Designing a minibinder against a cyanobacterial DUF4351 protein

The site on this cyanobacterial DUF4351 domain-containing protein posed a mixed chemical problem. Its largely helical surface offered leucines and a methionine, which gain from burial, alongside glutamates and amides, which are costly to strip of water unless given a polar partner.

Target sequence: MVEFNRLVKKGIDRSVRRGVLNQIRHGLDIKFPQDADRIFADIQQIPSLHGLKMIENQLYHLQTIEELRLLYRNLL

Starting binder, 80 residues: MDYANLPPEEEDRAMFSQMRNIVRAARDEGISPASAVRVLTALARGLGLSPRETEEYVRRLRRQLRAERRRQRRRGGHAQ

Modelled complex:
């Protein structure tokens, strides 16, 4: 039970991760268009789905690229 | 650190550690106090803290940031 549920959850997490990354990319293109490619390359390296969801939810509230980098650097 | 799979008490320790790291990074990069508070607030909300818990932690960390700046100013010794 634990091993099977772990595999199913892993597959679900990968699908959710893809969706979260898509939303982050969309927000970066709107908010920081000139730096979106570089920042997204960093964010894609973040292993934590929880961390990516935090970035997705909070991106709108940050004002500068420096603040965004400060938020995610410790997740890398 | 993957917060999604940690027990609650380990999540709290990791969250505090992450907040401390952000305070130190903000200090080291010369980020304004307002920016540091915004990032810490975003982190606390993203990690699931209630509005009350978020205010309390941000207030504590703001005091730590002020104290570290005072200590660094006295010790940093940019005698000019």
């Amino acid at each position: 039970m634990v091993e099977f549920n772990r595999l199913v959850k892993k597959g679900i997490d990968r699908s959710v991760r893809r969706g979260v990354l898509n939303q982050i990319r969309h927000g970066l293109d709107i908010k920081f268009p000139q730096d979106a490619d570089r920042i997204f390359a960093d964010i894609q390296q973040i292993p934590s789905l929880h961390g990516l969801k935090m970035i997705e939810n909070q991106l709108y509230h940050l004002q500068t690229i420096e603040e965004l980098r400060l938020l995610y650097r410790n997740l890398l | 650190m993957d917060y999604a799979n940690l027990p609650p008490e380990e999540e709290d320790r990791a969250m505090f550690s992450q907040m401390r790291n952000i305070v130190r990074a903000a200090r080291d990069e010369g980020i304004s106090p307002a920016s540091a508070v915004r990032v810490l607030t975003a982190l606390a909300r993203g990690l699931g803290l209630s509005p009350r818990e978020t205010e309390e932690y941000v207030r504590r960390l703001r005091r730590q940031l002020r104290a570290e700046r005072r200590r660094q100013r006295r010790r940093g010794g940019h005698a000019q």

None of these binders was made or tested; all structures and binding effects were computed. Each mutant was built on the template, meaning the best design up to that point. Mutations always belong to the binder, and the contact partners named for them belong to the target.

1. Q18→F/R38→S/A42→T. In binder helix 1, Q18 lay against target N74. In helix 2, R38 hydrogen-bonded to target Q63 and formed a salt bridge with E67, while A42 touched target Q58. Predicted binding went down relative to the starting design. The mutant could not be placed reliably; losing the arginine's polar contacts was a plausible cause, though not an isolated one.

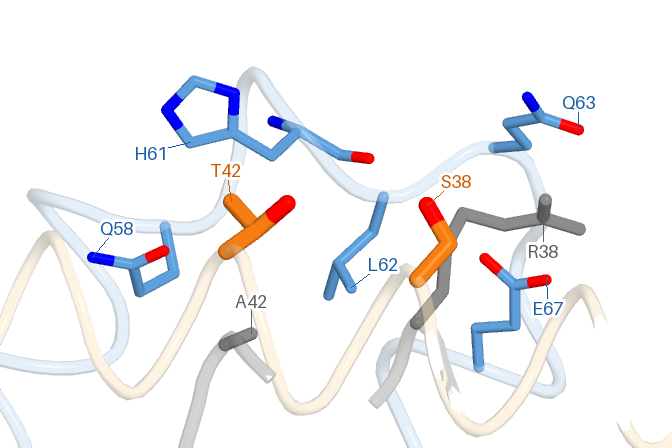
R38→S/A42→T laid onto the template's pose near target Q58, Q63 and E67, with old side chains gray, new ones orange and target residues blue. These views use one predicted model apiece and draw its polar contacts as dashes; the text counts only contacts that most of the models share.

2. L43→F. This helix 2 leucine rested on target M54 and L71. Engineered into the template, the mutation tightened predicted binding and was carried forward. F43 met the same two partners, so its broader ring probably filled that hydrophobic patch more completely.

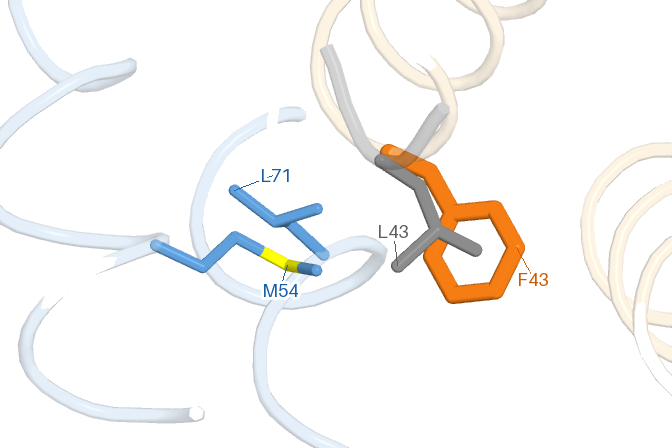
L43→F beside target M54 and L71.

3. M1→T/I31→M/G46→N. The binder's terminal M1 touched target H50 and L75, its loop residue I31 met target E66 and L70, and G46 in helix 2 grazed target H50, M54 and Q58. The mutant was expected to bind far more weakly than the template. No dependable pose emerged, but an asparagine may have been hard to fit where glycine had approached the target.

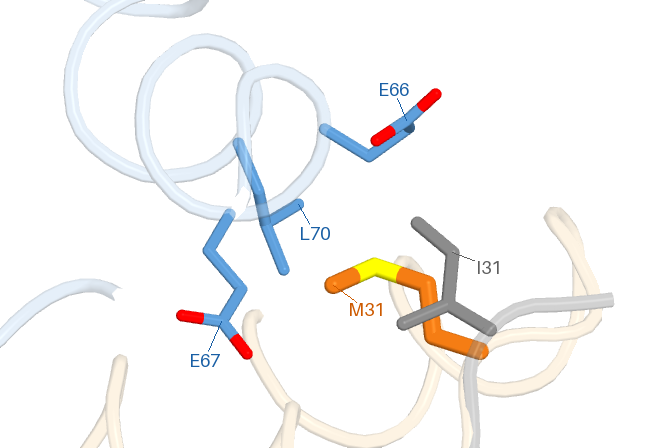
I31→M with target E66, E67 and L70.

4. R38→Y. This changed only the arginine that engaged target Q63 and E67. Computed binding fell sharply, leaving no trustworthy arrangement to inspect. Tyrosine can donate a hydrogen bond, but it is neutral and rigid, which suggested that the target glutamate needed a positive charge on a flexible arm.

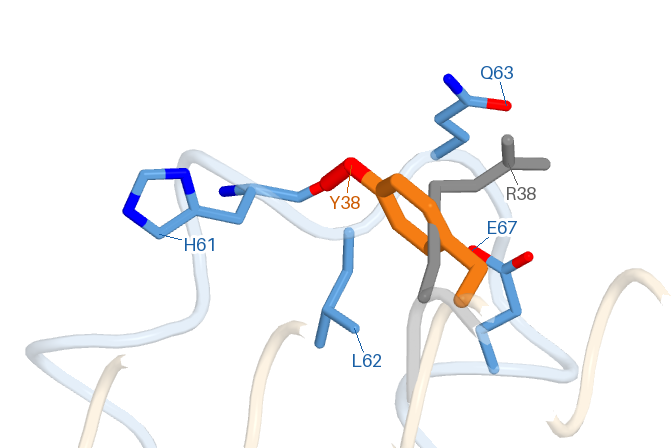
R38→Y among target H61, L62, Q63 and E67.

5. R38→H/V39→M/R45→H. Along helix 2, R38 paired with target Q63 and E67, V39 nestled against target E67, L70 and L71, and R45 leaned on target Q58. Together the mutations greatly loosened modelled binding, and the new contacts were uncertain. Histidine, short and mostly uncharged, was probably a poor substitute for arginine, and methionine may have crowded the valine's space.

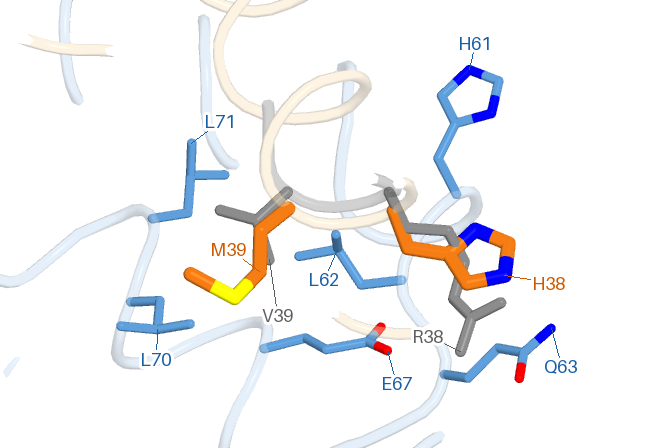
R38→H/V39→M superimposed on the template's pose, with target Q63, E67, L70 and L71.

6. R60→E. This arginine in binder helix 3 had no lasting contact with the target. The mutant was predicted to bind much more weakly. E60 made no lasting contact either, although binder I31 lost its packing against target E66. The contacts did not explain so large a drop; the charge reversal may have disturbed the binder's own fold.

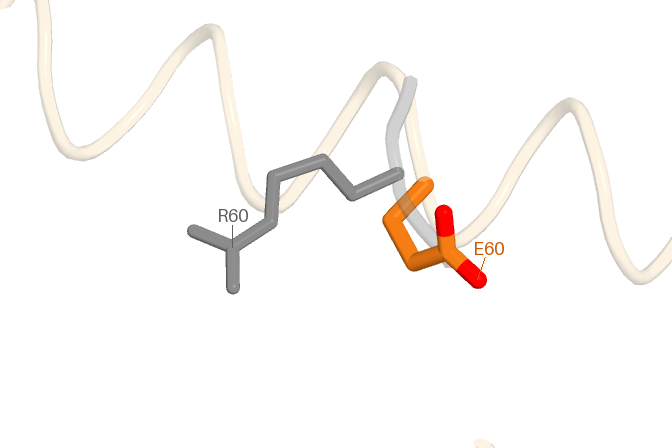
R60→E, with no target residue near enough to be drawn.

7. M1→V/A42→N/R45→N. Binder M1 lay on target H50 and L75, A42 on target Q58 and L71, and R45 on target Q58. Predicted binding dropped steeply, with no settled pose. One possible cause was that N42 pushed a larger, polar group toward a target leucine that could offer it no side-chain hydrogen bond.

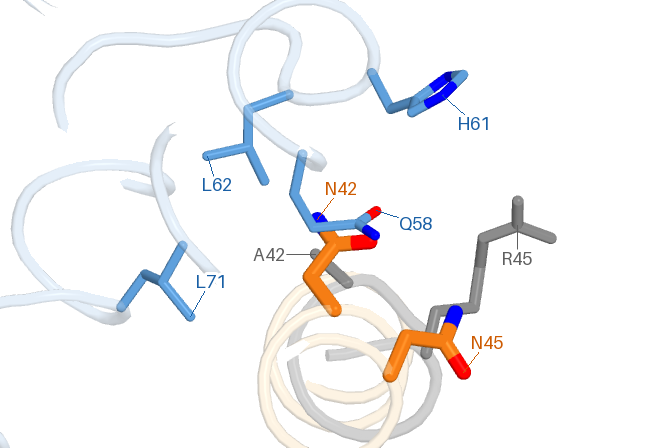
A42→N/R45→N near target Q58, H61, L62 and L71.

8. A42→L/F43→Y/R45→Y. Binder A42 touched target Q58 and L71, F43 covered target M54 and L71, and R45 met target Q58. These helix 2 mutations severely weakened computed binding, and the complex could not be modelled with confidence. Leucine may have been too bulky, or the hydroxyl of Y43 may have been costly to bury against nonpolar partners.

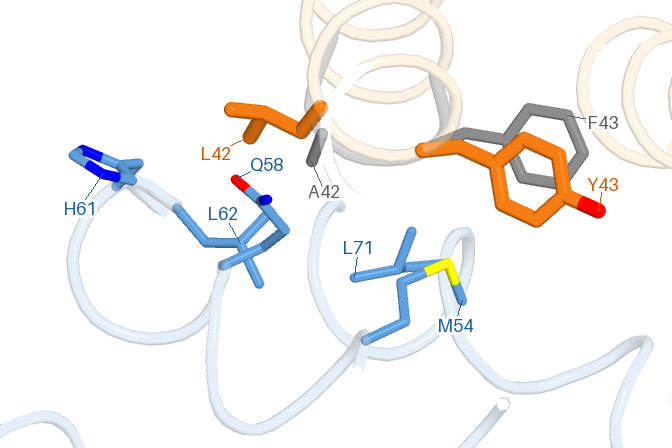
A42→L/F43→Y facing target M54, Q58 and L71.

9. E11→I/A26→Y/F43→L. In helix 1, E11 had no persistent partner and A26 only brushed target L70, while F43 in helix 2 sat on target M54 and L71. The mutant was expected to bind more strongly and became the template. Neither I11 nor Y26 held a steady target contact, and L43 kept only M54. Elsewhere, binder Q18 gained a hydrogen bond to the backbone of target L70, N21 gained one to target N74, and A25 settled on target L70, while I31 left target E66 and L70. Helix 1 had apparently seated differently, perhaps outweighing the loss of the phenylalanine, but no single mutation could be credited.

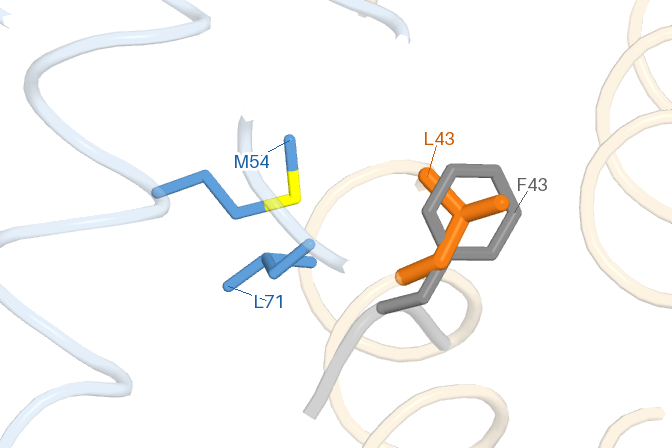
F43→L beside target M54 and L71.

10. N21→Q/V39→A/A42→L. Binder N21 hydrogen-bonded to target N74, V39 contacted target E67, L70 and L71, and A42 met target Q58 and L71. Modelled binding was far below the template's, without a reliable pose. Trimming the valine could have left a cavity, while enlarging the alanine could have propped the helices apart.

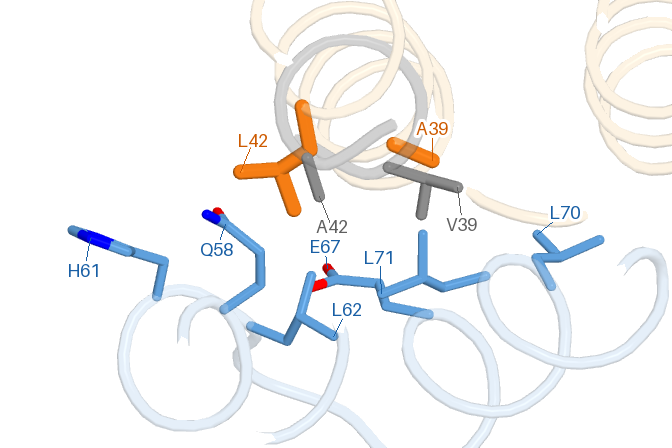
V39→A/A42→L laid onto the template's pose near target Q58, E67, L70 and L71.

11. M1→Q/R38→V/A42→S. Binder M1 now only skimmed target H50, R38 still held target Q63 and E67, and A42 touched target Q58 and L71. Introduced together, the mutations greatly loosened predicted binding, and the binder's placement was unclear. Valine could supply neither the salt bridge nor the hydrogen bond, a likely contributor given mutant 4.

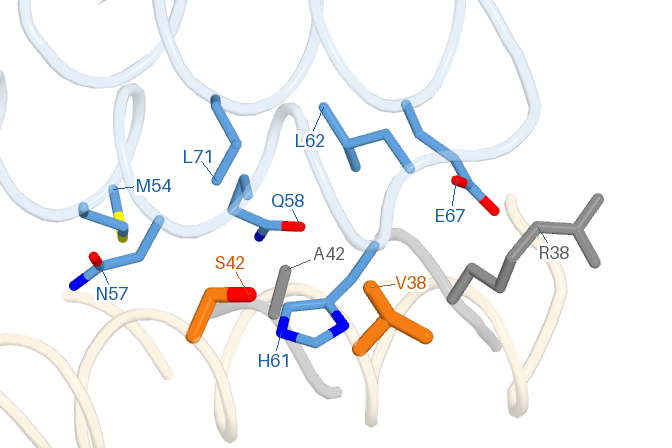
R38→V/A42→S with target residues including Q58, L62, E67 and L71.

12. A4→E/Q18→F/N21→R. Binder A4, in the opening loop, had no regular partner. Q18 and N21 both hydrogen-bonded to target N74, and Q18 also to the backbone of target L70. The mutant was predicted to bind more weakly. E4 grazed target H50, R21 kept a hydrogen bond to target N74, and F18 packed against N74 alone, while binder L43 shifted from target M54 to L71. The ring may have sacrificed the glutamine's hydrogen bonds without reaching a hydrophobic partner, though the other mutations could also have mattered.

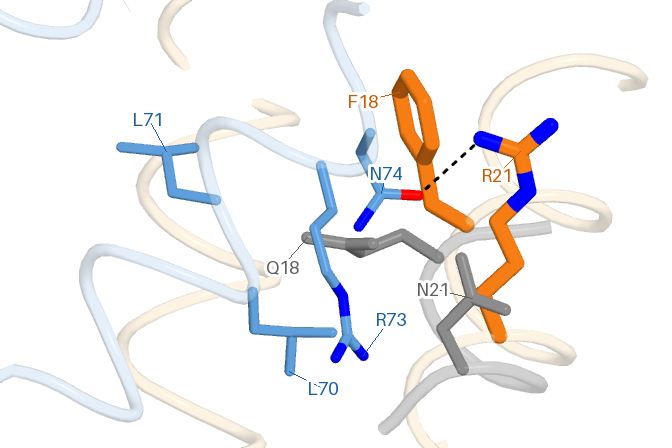
Q18→F/N21→R near target L70, L71, R73 and N74.

13. S17→H/S35→H/V39→S. In helix 1, S17 lightly touched target N74. In helix 2, S35 hydrogen-bonded to target E67, and V39 lay against target E67, L70 and L71. Computed binding went far down, and no clear pose remained. Histidine may not have fitted beside the glutamate, and serine at position 39 would have covered the leucines poorly.

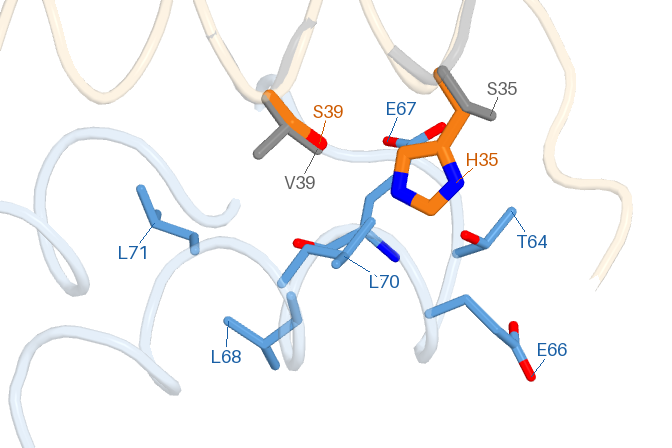
S35→H/V39→S superimposed on the template's pose, with target E66, E67, L70 and L71.

14. Q18→F/L43→F. Binder Q18 hydrogen-bonded to target N74 and the L70 backbone, and L43 touched target M54. Engineered into the template, the pair tightened predicted binding and was kept. F18 now reached target L71 as well as N74, and F43 covered target M54 and L71. With both rings converging on one leucine, hydrophobic burial probably repaid the lost hydrogen bonds. Q18→F had also appeared in the poorer mutants 1 and 12, so its value may have depended on its company.

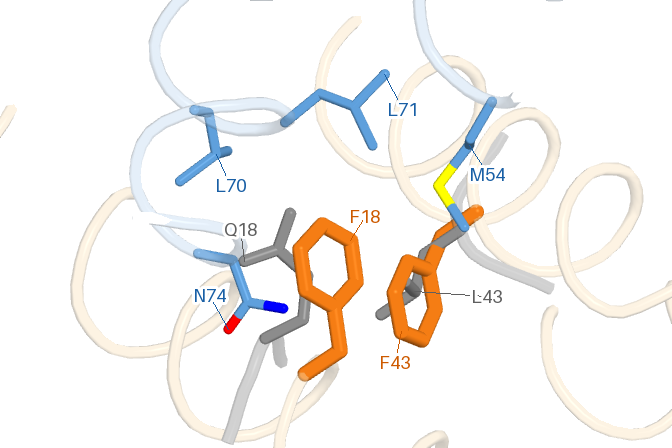
Q18→F/L43→F with target M54, L70, L71 and N74.

15. Y3→W/S17→R/I31→L. In the binder's loops, Y3 rested on target L75 and I31 just reached target L70; S17 had no stable contact. The mutant was expected to bind more strongly and replaced the template. W3 spanned target H50 and L75, R17 brushed target N74, and both L31 and F18 packed against target L70. A salt bridge from binder E29 to target R73 disappeared. The wider indole and fuller coverage of the leucine plausibly outweighed that loss, though their shares could not be separated.

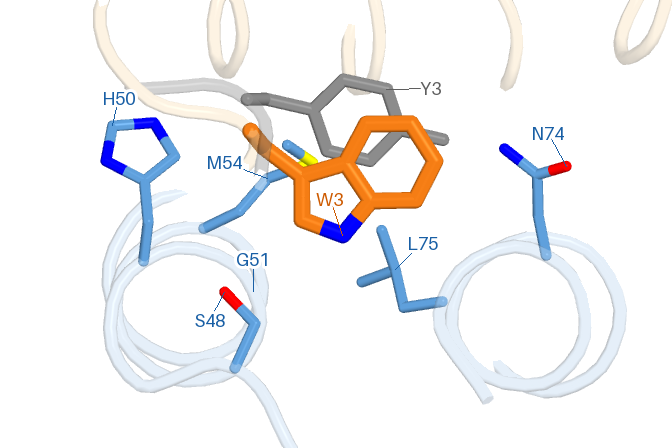
Y3→W among target residues including H50, M54 and L75.

16. E29→D/R38→K. Binder E29, in helix 1, sat near the similarly negative target E66, and R38 engaged target Q63 and E67. Predicted binding was about flat, so the template stayed. K38 retained the hydrogen bond and salt bridge and touched target L62, D29 remained near target E66, and binder V39 lost contact with target L70 and L71. Set against the other replacements at position 38, lysine suggested that a long, positive side chain was the essential feature.

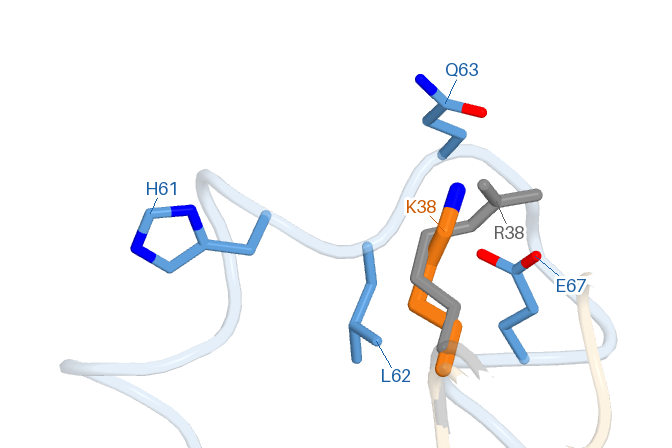
R38→K among target H61, L62, Q63 and E67.

17. M1→S/S35→K/A42→Q. Binder M1 grazed target S48, S35 hydrogen-bonded to target E67, and A42 lay against target Q58. The mutations greatly loosened modelled binding and left the pose unresolved. Although lysine complements glutamate in charge, positions 35 and 42 may have lacked room for long side chains.

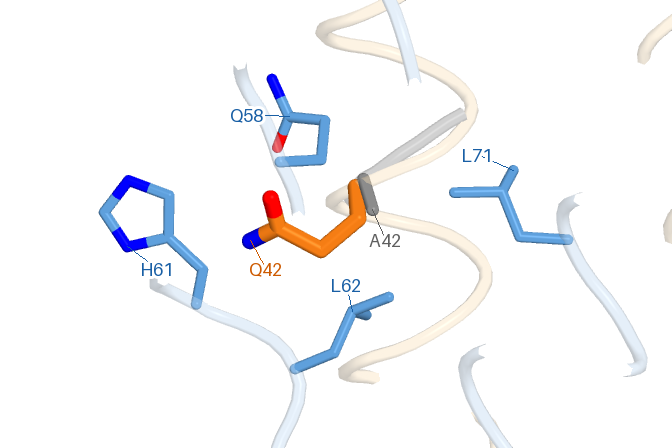
A42→Q laid onto the template's pose near target Q58, H61, L62 and L71.

18. F18→N. This helix 1 ring covered target L70, L71 and N74. The mutant was predicted to bind more weakly than the template. N18 touched only target N74, and binder V39 lost target L71, although binder N21 regained its hydrogen bond to target N74. This lone mutation suggested that, in this setting, covering the leucines was worth more than the recovered polar contact.

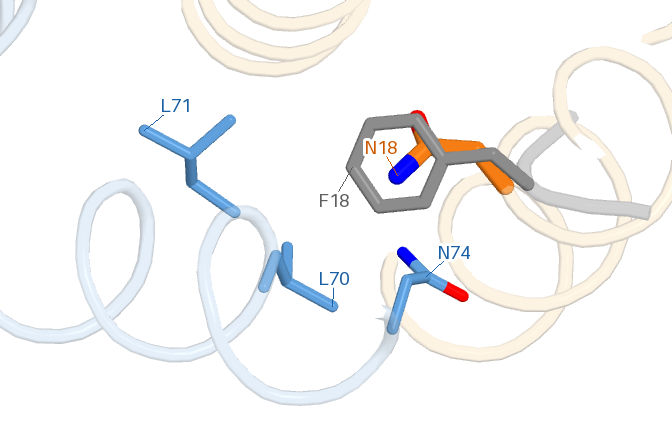
F18→N beside target L70, L71 and N74.

The best design overall was mutant 15, which carried Y3→W/E11→I/S17→R/Q18→F/A26→Y/I31→L/L43→F relative to the start. It was predicted to bind far better than the starting design, with a confidently modelled interface.

Final sequence: MDWANLPPEEIDRAMFRFMRNIVRAYRDEGLSPASAVRVLTAFARGLGLSPRETEEYVRRLRRQLRAERRRQRRRGGHAQ

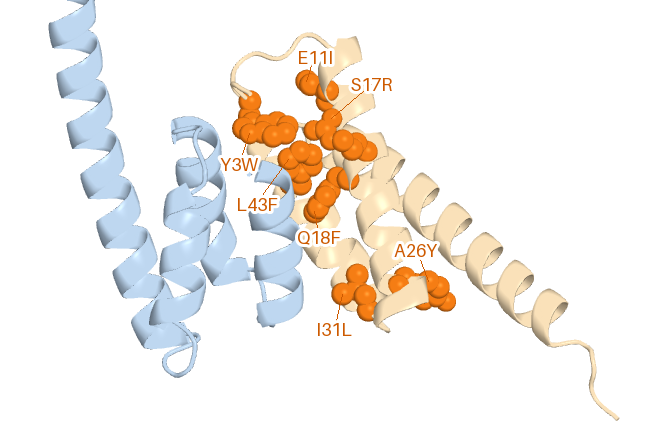
The whole final complex, with the target pale blue, the binder pale orange and side chains that differ from the start as orange spheres.

The predictions favored a binder that covered the target's hydrophobic patch of M54, L70 and L71. Binder F18 and F43 did this around a compact V39, with A25 and L31 adding cover on target L70 and W3 extending to target H50 and L75. At the polar edge, they favored arginine or lysine at binder position 38 for target Q63 and E67, beside a small hydrogen-bonding S35.

They argued against a neutral residue at binder position 38, a short polar one in place of F18, and charge reversal at R60, even though it lay outside the interface. They also favored leaving the small binder residues S35, V39, A42 and G46 alone, although these were only ever changed alongside other positions.